Designing a nanobody against a DUF1828 domain-containing protein

A methionine on a loop of the target lies against the nanobody's framework, CDR2 and CDR3 at once. The target is a DUF1828 domain-containing protein from Companilactobacillus. Every structure and every effect on binding described here is computed, not measured.

Target sequence: MTSIANDKKKRESKMDNDSYLTFPFEMGTLKEIKIRKIISGDQISLTDDGKVVRELILAGIGLNQVQECATKFGVDFDNQTLTITTDIDHVKMAKDKILQTMLLLATR

Starting nanobody: QVQLVESGGGLVQAGGSLTLSCVASGRTSRVYDEGWFRQAPGKEREFVAAIDVHLDGTNYADSVKGRFTISRDDAKNTVYLQMNSLKPEETAVYYCAANALVRSSGPVTPTTYWGQGTQVTVSS

Computed backbone of the complex, before any changes:
Amino acid sequence: MTSIANDKKKRESKMDNDSYLTFPFEMGTLKEIKIRKIISGDQISLTDDGKVVRELILAGIGLNQVQECATKFGVDFDNQTLTITTDIDHVKMAKDKILQTMLLLATR
Amino acid sequence: QVQLVESGGGLVQAGGSLTLSCVASGRTSRVYDEGWFRQAPGKEREFVAAIDVHLDGTNYADSVKGRFTISRDDAKNTVYLQMNSLKPEETAVYYCAANALVRSSGPVTPTTYWGQGTQVTVSS
């Protein structure tokens, strides 16, 4: 009974509704940026899971600076985490917004 | 609604390299992930690598990081898996998979499509 259900979950774990995508951009101590992608219905959420924000804070960027930049690009900043929610037709633009937020802050 | 055709499998010596290809056709505009799984005889099918077709972000199984590279040619609707430094235990049938947001008879839901698989044999 349990092995068939476990096989389905294991087989799809890295191509499921909640996965990490790696981009070859360095930031602080991170050799590459990881963005968490969450699929819910037809919604797609992209989030740094707080990890890029943590690197920015360690580099001396203030939380108010993060909030201002996130607002400029239409990215949510809450609980020290950057998130943008979109659909498949606009996910490429959403990626650009969240990455631009991170990279602008990182070049200060 | 999405058809996946793998190619590039074969026999290779340990330490060698091989490139797998997966051509997607049909209603591909709603595909958001493509990737590779593998299944050795008597073992569970396991994840190898994935790429988001819109975002180009990647994800790799720990066992293949640094040796395998997934990439995509958008113009050809083709995903590639470059496999370097191959090990005998990586002998398996390799399957291409794609996730798409499709409507069947209700709300739009994620659906997984599979190719037929291509055999990779790594000799010692």

Numbering runs sequentially along each chain, not by an antibody scheme. At the start, binder F37, A50 and A97 surround that methionine, target M15. Binder D33 and D52 form salt bridges with target K37, and binder L55 sits in a pocket of target L21, F23, L46, V91 and K95. All swaps are in the binder, and each mutant is compared with the parent sequence, the best design so far.

1. What does D33→A/L55→F/N99→I do to binding? Prediction: it is strongly deleterious. The mutant, changed in every CDR, cannot be placed reliably. Alanine cannot keep the salt bridge to target K37, isoleucine lacks the amide that bonded to the backbone of target M15, and phenylalanine may crowd the pocket. Any of these could be responsible.

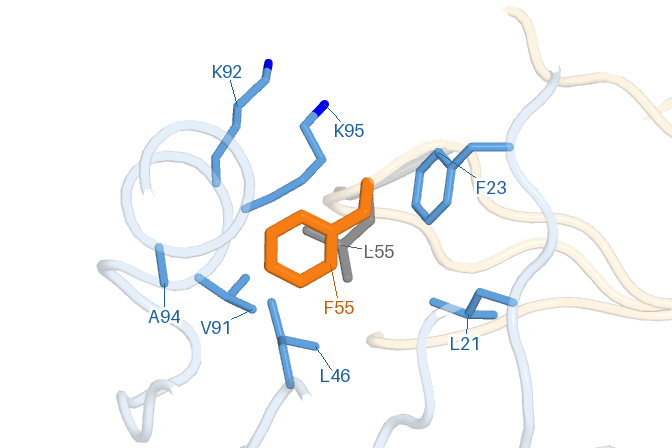
L55→F laid onto the parent's pose near target L21, F23 and V91, with the old side chain gray, the new one orange and target residues blue. Here and below, any dashes link polar atoms that lie close in one sampled model; the text follows the consensus of the predictions, so the two can differ.

2. How does N99→R/L101→Y/V108→I, all in CDR3, fare? Prediction: binding is weaker. In the parent sequence, N99 bonds to target M15, L101 grazes target I39, G41 and I88, and V108 rests on target D42. Each swap adds bulk, but without a dependable pose none can be singled out.

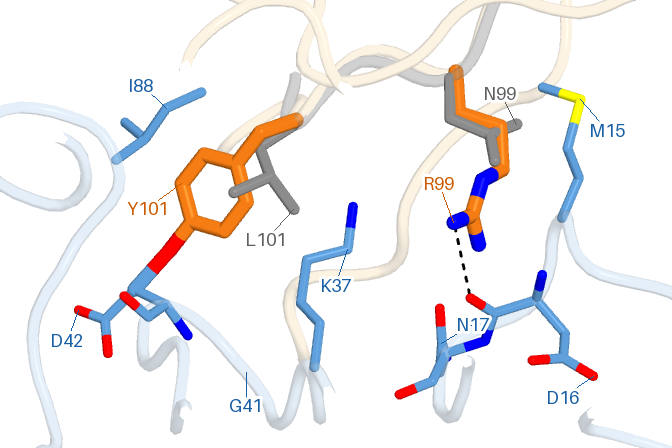
N99→R and L101→Y with target M15, D16, N17, G41 and I88.

3. What follows from D33→F alone, in CDR1? Prediction: the mutant binds far worse. Its placement is uncertain, but a neutral ring cannot replace the carboxylate that paired with target K37. This suggests that the position needs its negative charge, its small size, or both.

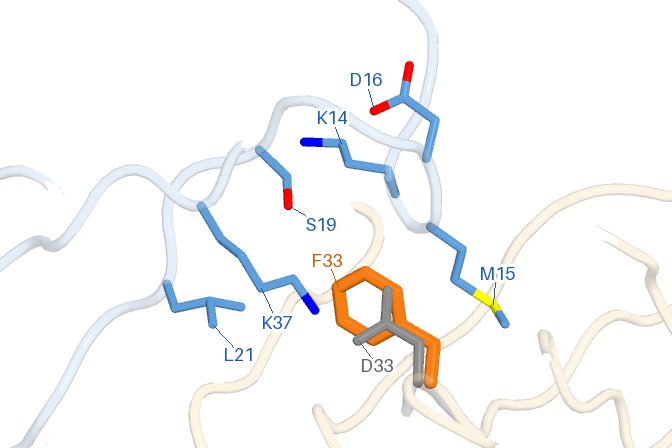
D33→F with target M15, L21 and K37.

4. What is the effect of G35→W/H54→M/N99→W? Prediction: it is very harmful, and no clear binding mode emerges. G35 in CDR1 and N99 in CDR3 both lie by target M15, where tryptophans may not fit. CDR2 also gives up the histidine that leaned on target I88 and V91.

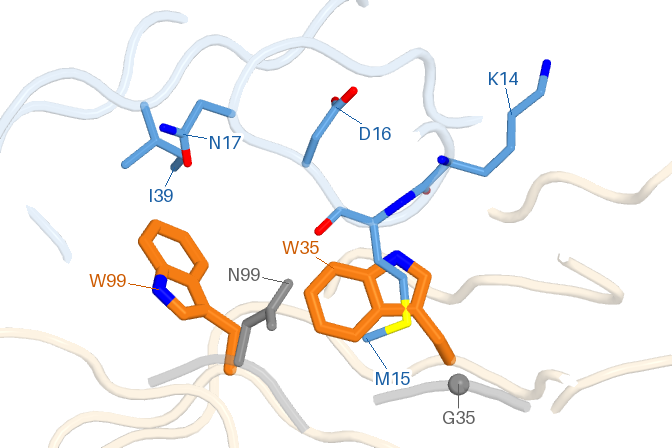
N99→W and G35→W laid onto the parent's pose near target M15, D16 and N17.

5. How does R30→G/V31→P/D52→R compare? Prediction: binding is much weaker, with no trustworthy pose. R30 and V31 in CDR1 only brushed the target around I88, whereas D52 in CDR2 paired with target K37. Arginine there would plausibly repel the lysine, though glycine and proline could also reshape CDR1.

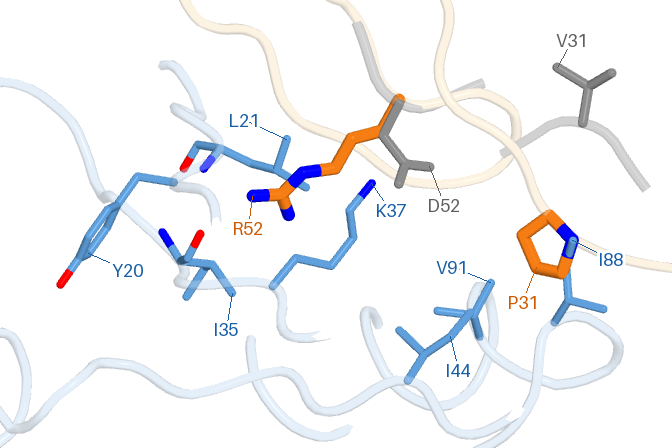
D52→R and V31→P laid onto the parent's pose near target L21, K37 and I88.

6. What happens with G35→T/N59→L/A97→S? Prediction: the modelled interface deteriorates. The binder shifts, positions 35 and 97 lose touch with target M15, and L59 only skims target K14, on which N59 rested. Binder Y32 gains hydrogen bonds and D33 meets the methionine, but F37 and N99 let go of it, and T58 loses its backbone bond to target T22. Added hydroxyls may suit the methionine's nonpolar surroundings poorly.

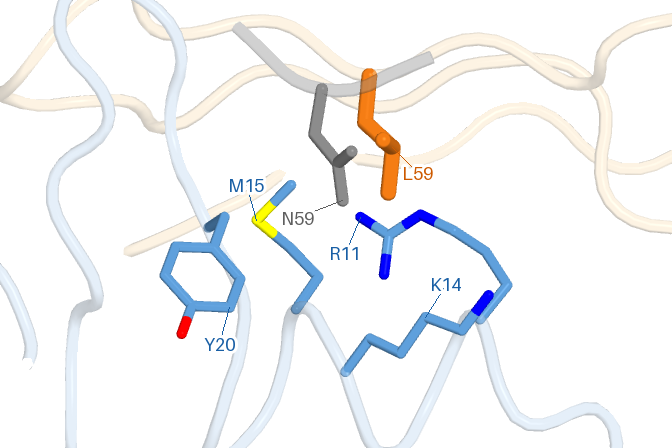
N59→L with target K14, M15 and Y20.

7. Where does V31→I/L55→R/T58→I lead? Prediction: it is highly deleterious, and the complex is left unresolved. Arginine would bring a charge into the largely hydrophobic pocket that held L55, a likely cost. The swaps beside target I88 and T22 may contribute too.

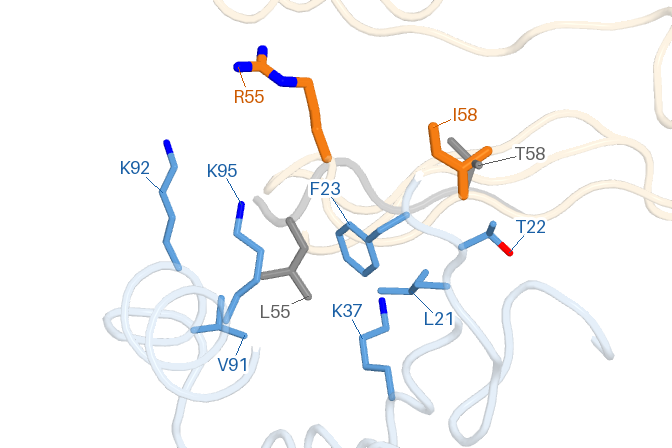
L55→R and T58→I laid onto the parent's pose near target L21, T22, F23 and V91.

8. What does D52→M/L55→F/G57→A, all in CDR2, do? Prediction: the mutant binds worse and has no reliable pose. Methionine forfeits a salt bridge to target K37, while the other swaps add volume near target L21 and F23. Lost charge and crowding cannot be told apart here.

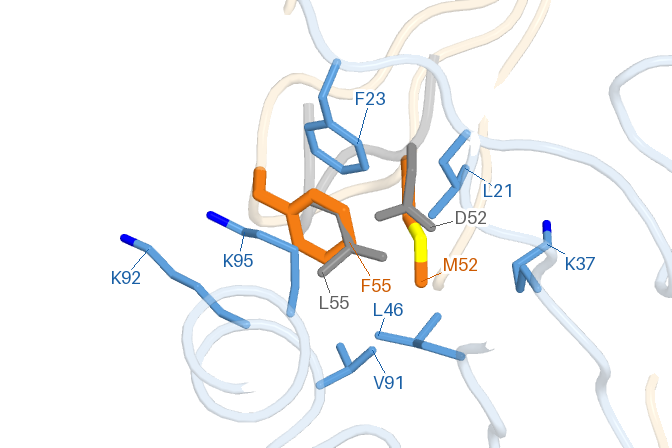
L55→F and D52→M with target L21, F23, K37 and V91.

9. How does G35→S/G57→Y/L101→D fare? Prediction: it is about neutral, and the parent sequence stays. Y57 lies along target L21, T22 and F23, which glycine hardly reached, and bonds to the T22 backbone. S35 and D101 make no lasting contact. As the pose shifts, binder Y32 gains target I44 and I88, but binder F47, A50 and D52 lose their packing on target K14, M15 and L21, respectively. Gains and losses seem to cancel.

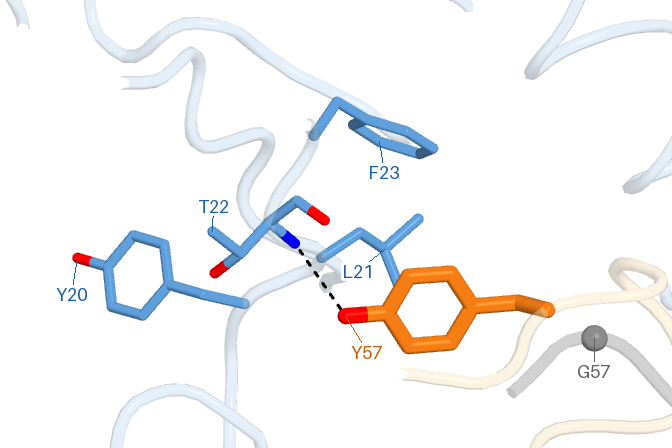
G57→Y with target L21, T22 and F23, the old binder laid onto the new pose.

10. What comes of E34→D/D52→G/A98→L? Prediction: binding is far weaker, and the docking is uncertain. E34 and A98 had only marginal contact with target M15, so their swaps may act through the nanobody's own fold. Glycine at 52 removes both a salt bridge to target K37 and packing on target L21.

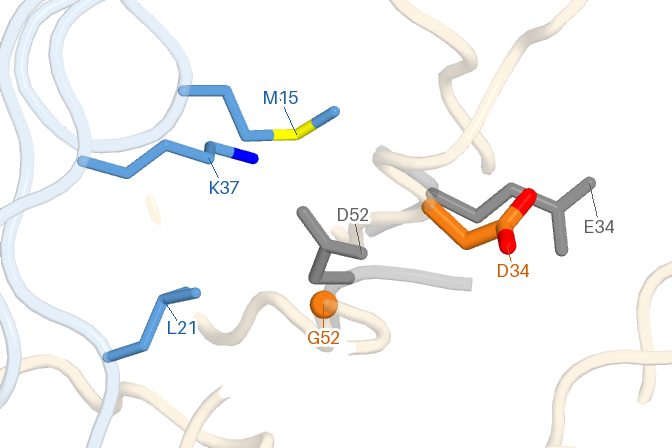
D52→G and E34→D laid onto the parent's pose near target M15, L21 and K37.

11. What follows from T58→Y alone, in CDR2? Prediction: it is beneficial, and this mutant becomes the parent sequence. The backbone hydrogen bond with target T22 persists, and the ring now covers target T22 and P24. Aromatic rings pack well against proline, which probably explains the gain. Elsewhere, binder F47 and N59 reach target S13, and the L55 backbone bonds to target K95.

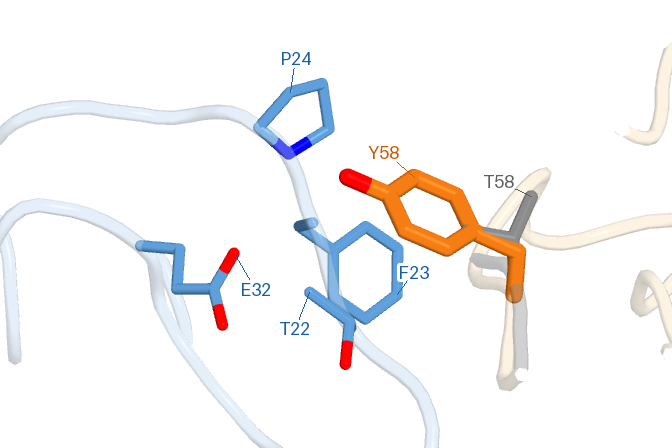
T58→Y with target T22, F23 and P24.

12. What is the effect of Y32→F/L55→I/N99→R? Prediction: the mutant binds better, and all three swaps are carried forward. F32 still rests on target I39, and I55 fills the same pocket, minus the backbone bond to target K95. N99 had only a light touch in the parent, whereas R99 lies along target M15 and D16 and hydrogen-bonds to N17 and the D16 backbone. Binder R103 also pairs with target D42. Arginine's reach is a plausible cause, but it is not isolated, and the same swap was part of mutant 2.

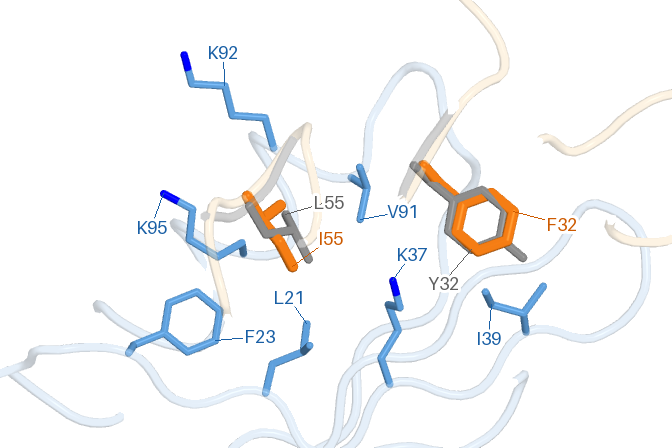
L55→I and Y32→F with target L21, F23, I39 and V91.

13. How does F32→T/E34→G/V108→T compare? Prediction: binding is stronger, making this the new parent sequence. T108 keeps valine's packing on target G41 and D42 and adds a hydrogen bond to D42, as suits a hydroxyl beside a carboxylate. In CDR1, T32 trades target I39 for I88, while binder L101 takes over I39. Position 34 stays at the fringe of target M15. The credit cannot be divided among the swaps.

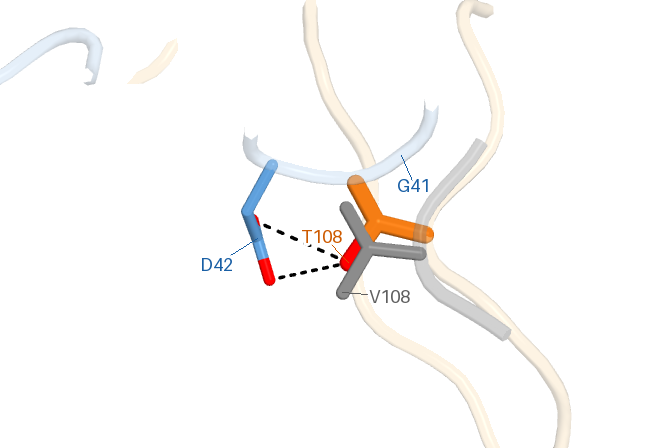
V108→T with target G41 and D42.

14. What happens with T32→I/Y58→Q/T108→I? Prediction: the modelled interface deteriorates sharply. Q58 keeps the backbone pairing with target T22 but loses the packing on T22 and P24, and I108 loses the hydrogen bond to target D42. I32 moves onto target I39 as L101 leaves it, and binder R30 switches its salt bridge from target D42 to D89. Losing the ring and the hydroxyl may both matter.

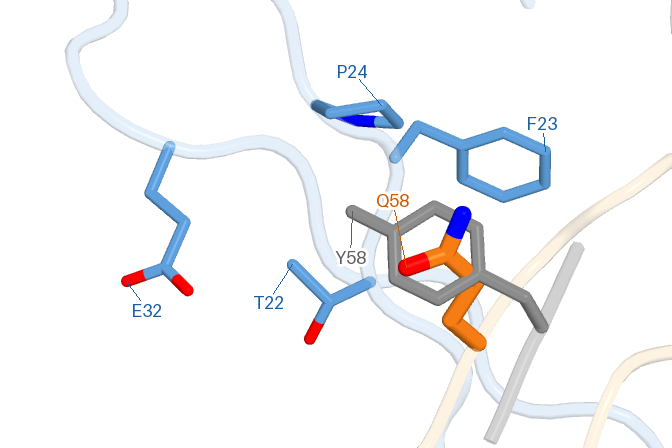
Y58→Q with target T22, F23 and P24.

15. What does I55→V alone, in CDR2, do? Prediction: it is harmful. Valine still touches target F23, V91 and K95 but no longer reaches L21 or L46. A side chain just one carbon smaller apparently leaves the pocket underfilled.

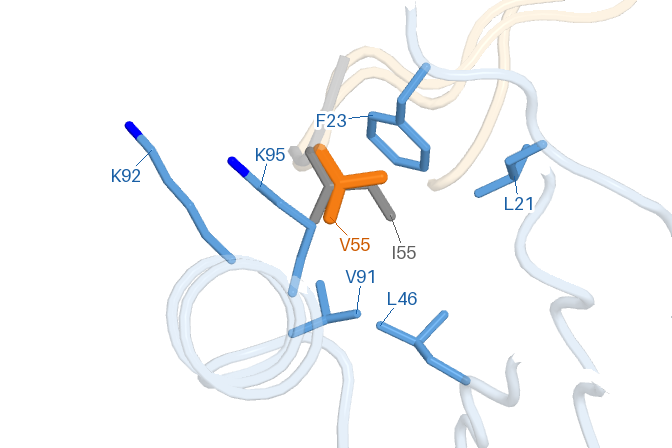
I55→V with target L21, F23, L46, V91 and K95.

16. Where does G35→M/H54→Q/Y58→S lead? Prediction: the mutant binds much worse. Serine keeps the backbone pairing but cannot cover target T22 and P24. Q54 stays on target V91 and bonds to the backbone of target I88, while M35 finds no stable partner. Binder F47 and A97 lose target K14 and M15, and R99 loses its bond to target N17. The cost may therefore come from both the missing ring and a looser hold on the methionine loop.

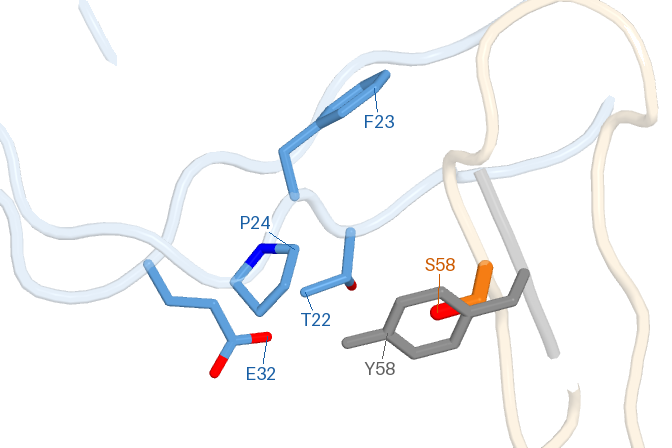
Y58→S with target T22, F23 and P24.

17. What comes of D52→E/Y58→V/L101→W? Prediction: it is strongly deleterious. E52 retains target L21 and K37, and W101 spreads from target I39 onto D42, I44 and I88, bonding to the G41 backbone. However, V58 loses the packing on target T22 and P24, and binder R30 and R103 lose their salt bridges to target D42. The tryptophan's broad contact apparently does not make up for this.

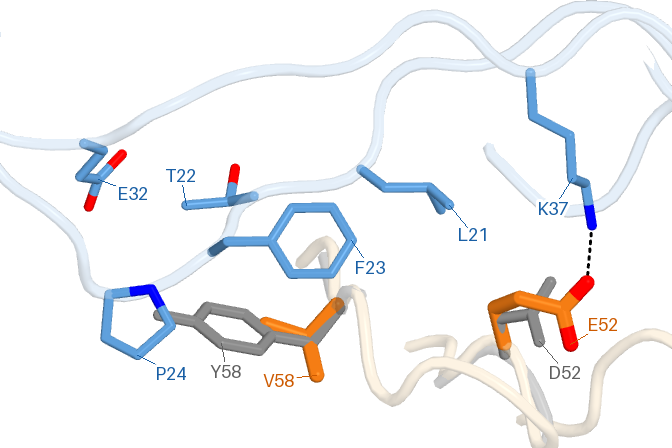
Y58→V and D52→E with target L21, T22, P24 and K37.

The best design overall is mutant 13, which is predicted to bind far better than the starting nanobody. It carries Y32→T/E34→G/L55→I/T58→Y/N99→R/V108→T.

Final sequence: QVQLVESGGGLVQAGGSLTLSCVASGRTSRVTDGGWFRQAPGKEREFVAAIDVHIDGYNYADSVKGRFTISRDDAKNTVYLQMNSLKPEETAVYYCAARALVRSSGPTTPTTYWGQGTQVTVSS

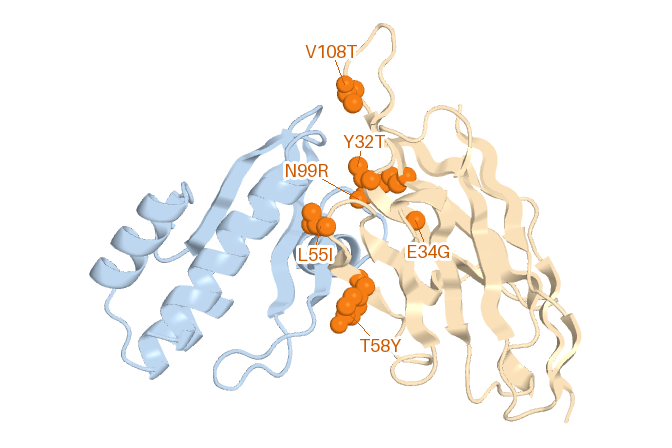
The whole final complex, with the target pale blue, the binder pale orange and side chains that differ from the start as orange spheres.

The predictions favor a binder whose CDR2 pairs with the backbone of target T22, lays a tyrosine at 58 over target T22 and P24, and fills the hydrophobic pocket with isoleucine or leucine at 55. They also favor acidic residues at 33 and 52, facing target K37. Single swaps support the choices at 33, 55 and 58, while the rest is inferred from combined swaps and contacts.

Around target M15, the favored arrangement keeps binder F37 and the small G35, A50 and A97, with R99 reaching target D16 and N17. Target D42 is met by a hydroxyl at 108 and arginines at 30 and 103. The predictions argue against removing either acid, shrinking 55 or giving up the ring at 58. Less certainly, they also disfavor a charged or aromatic residue at 55 and bulk at 35.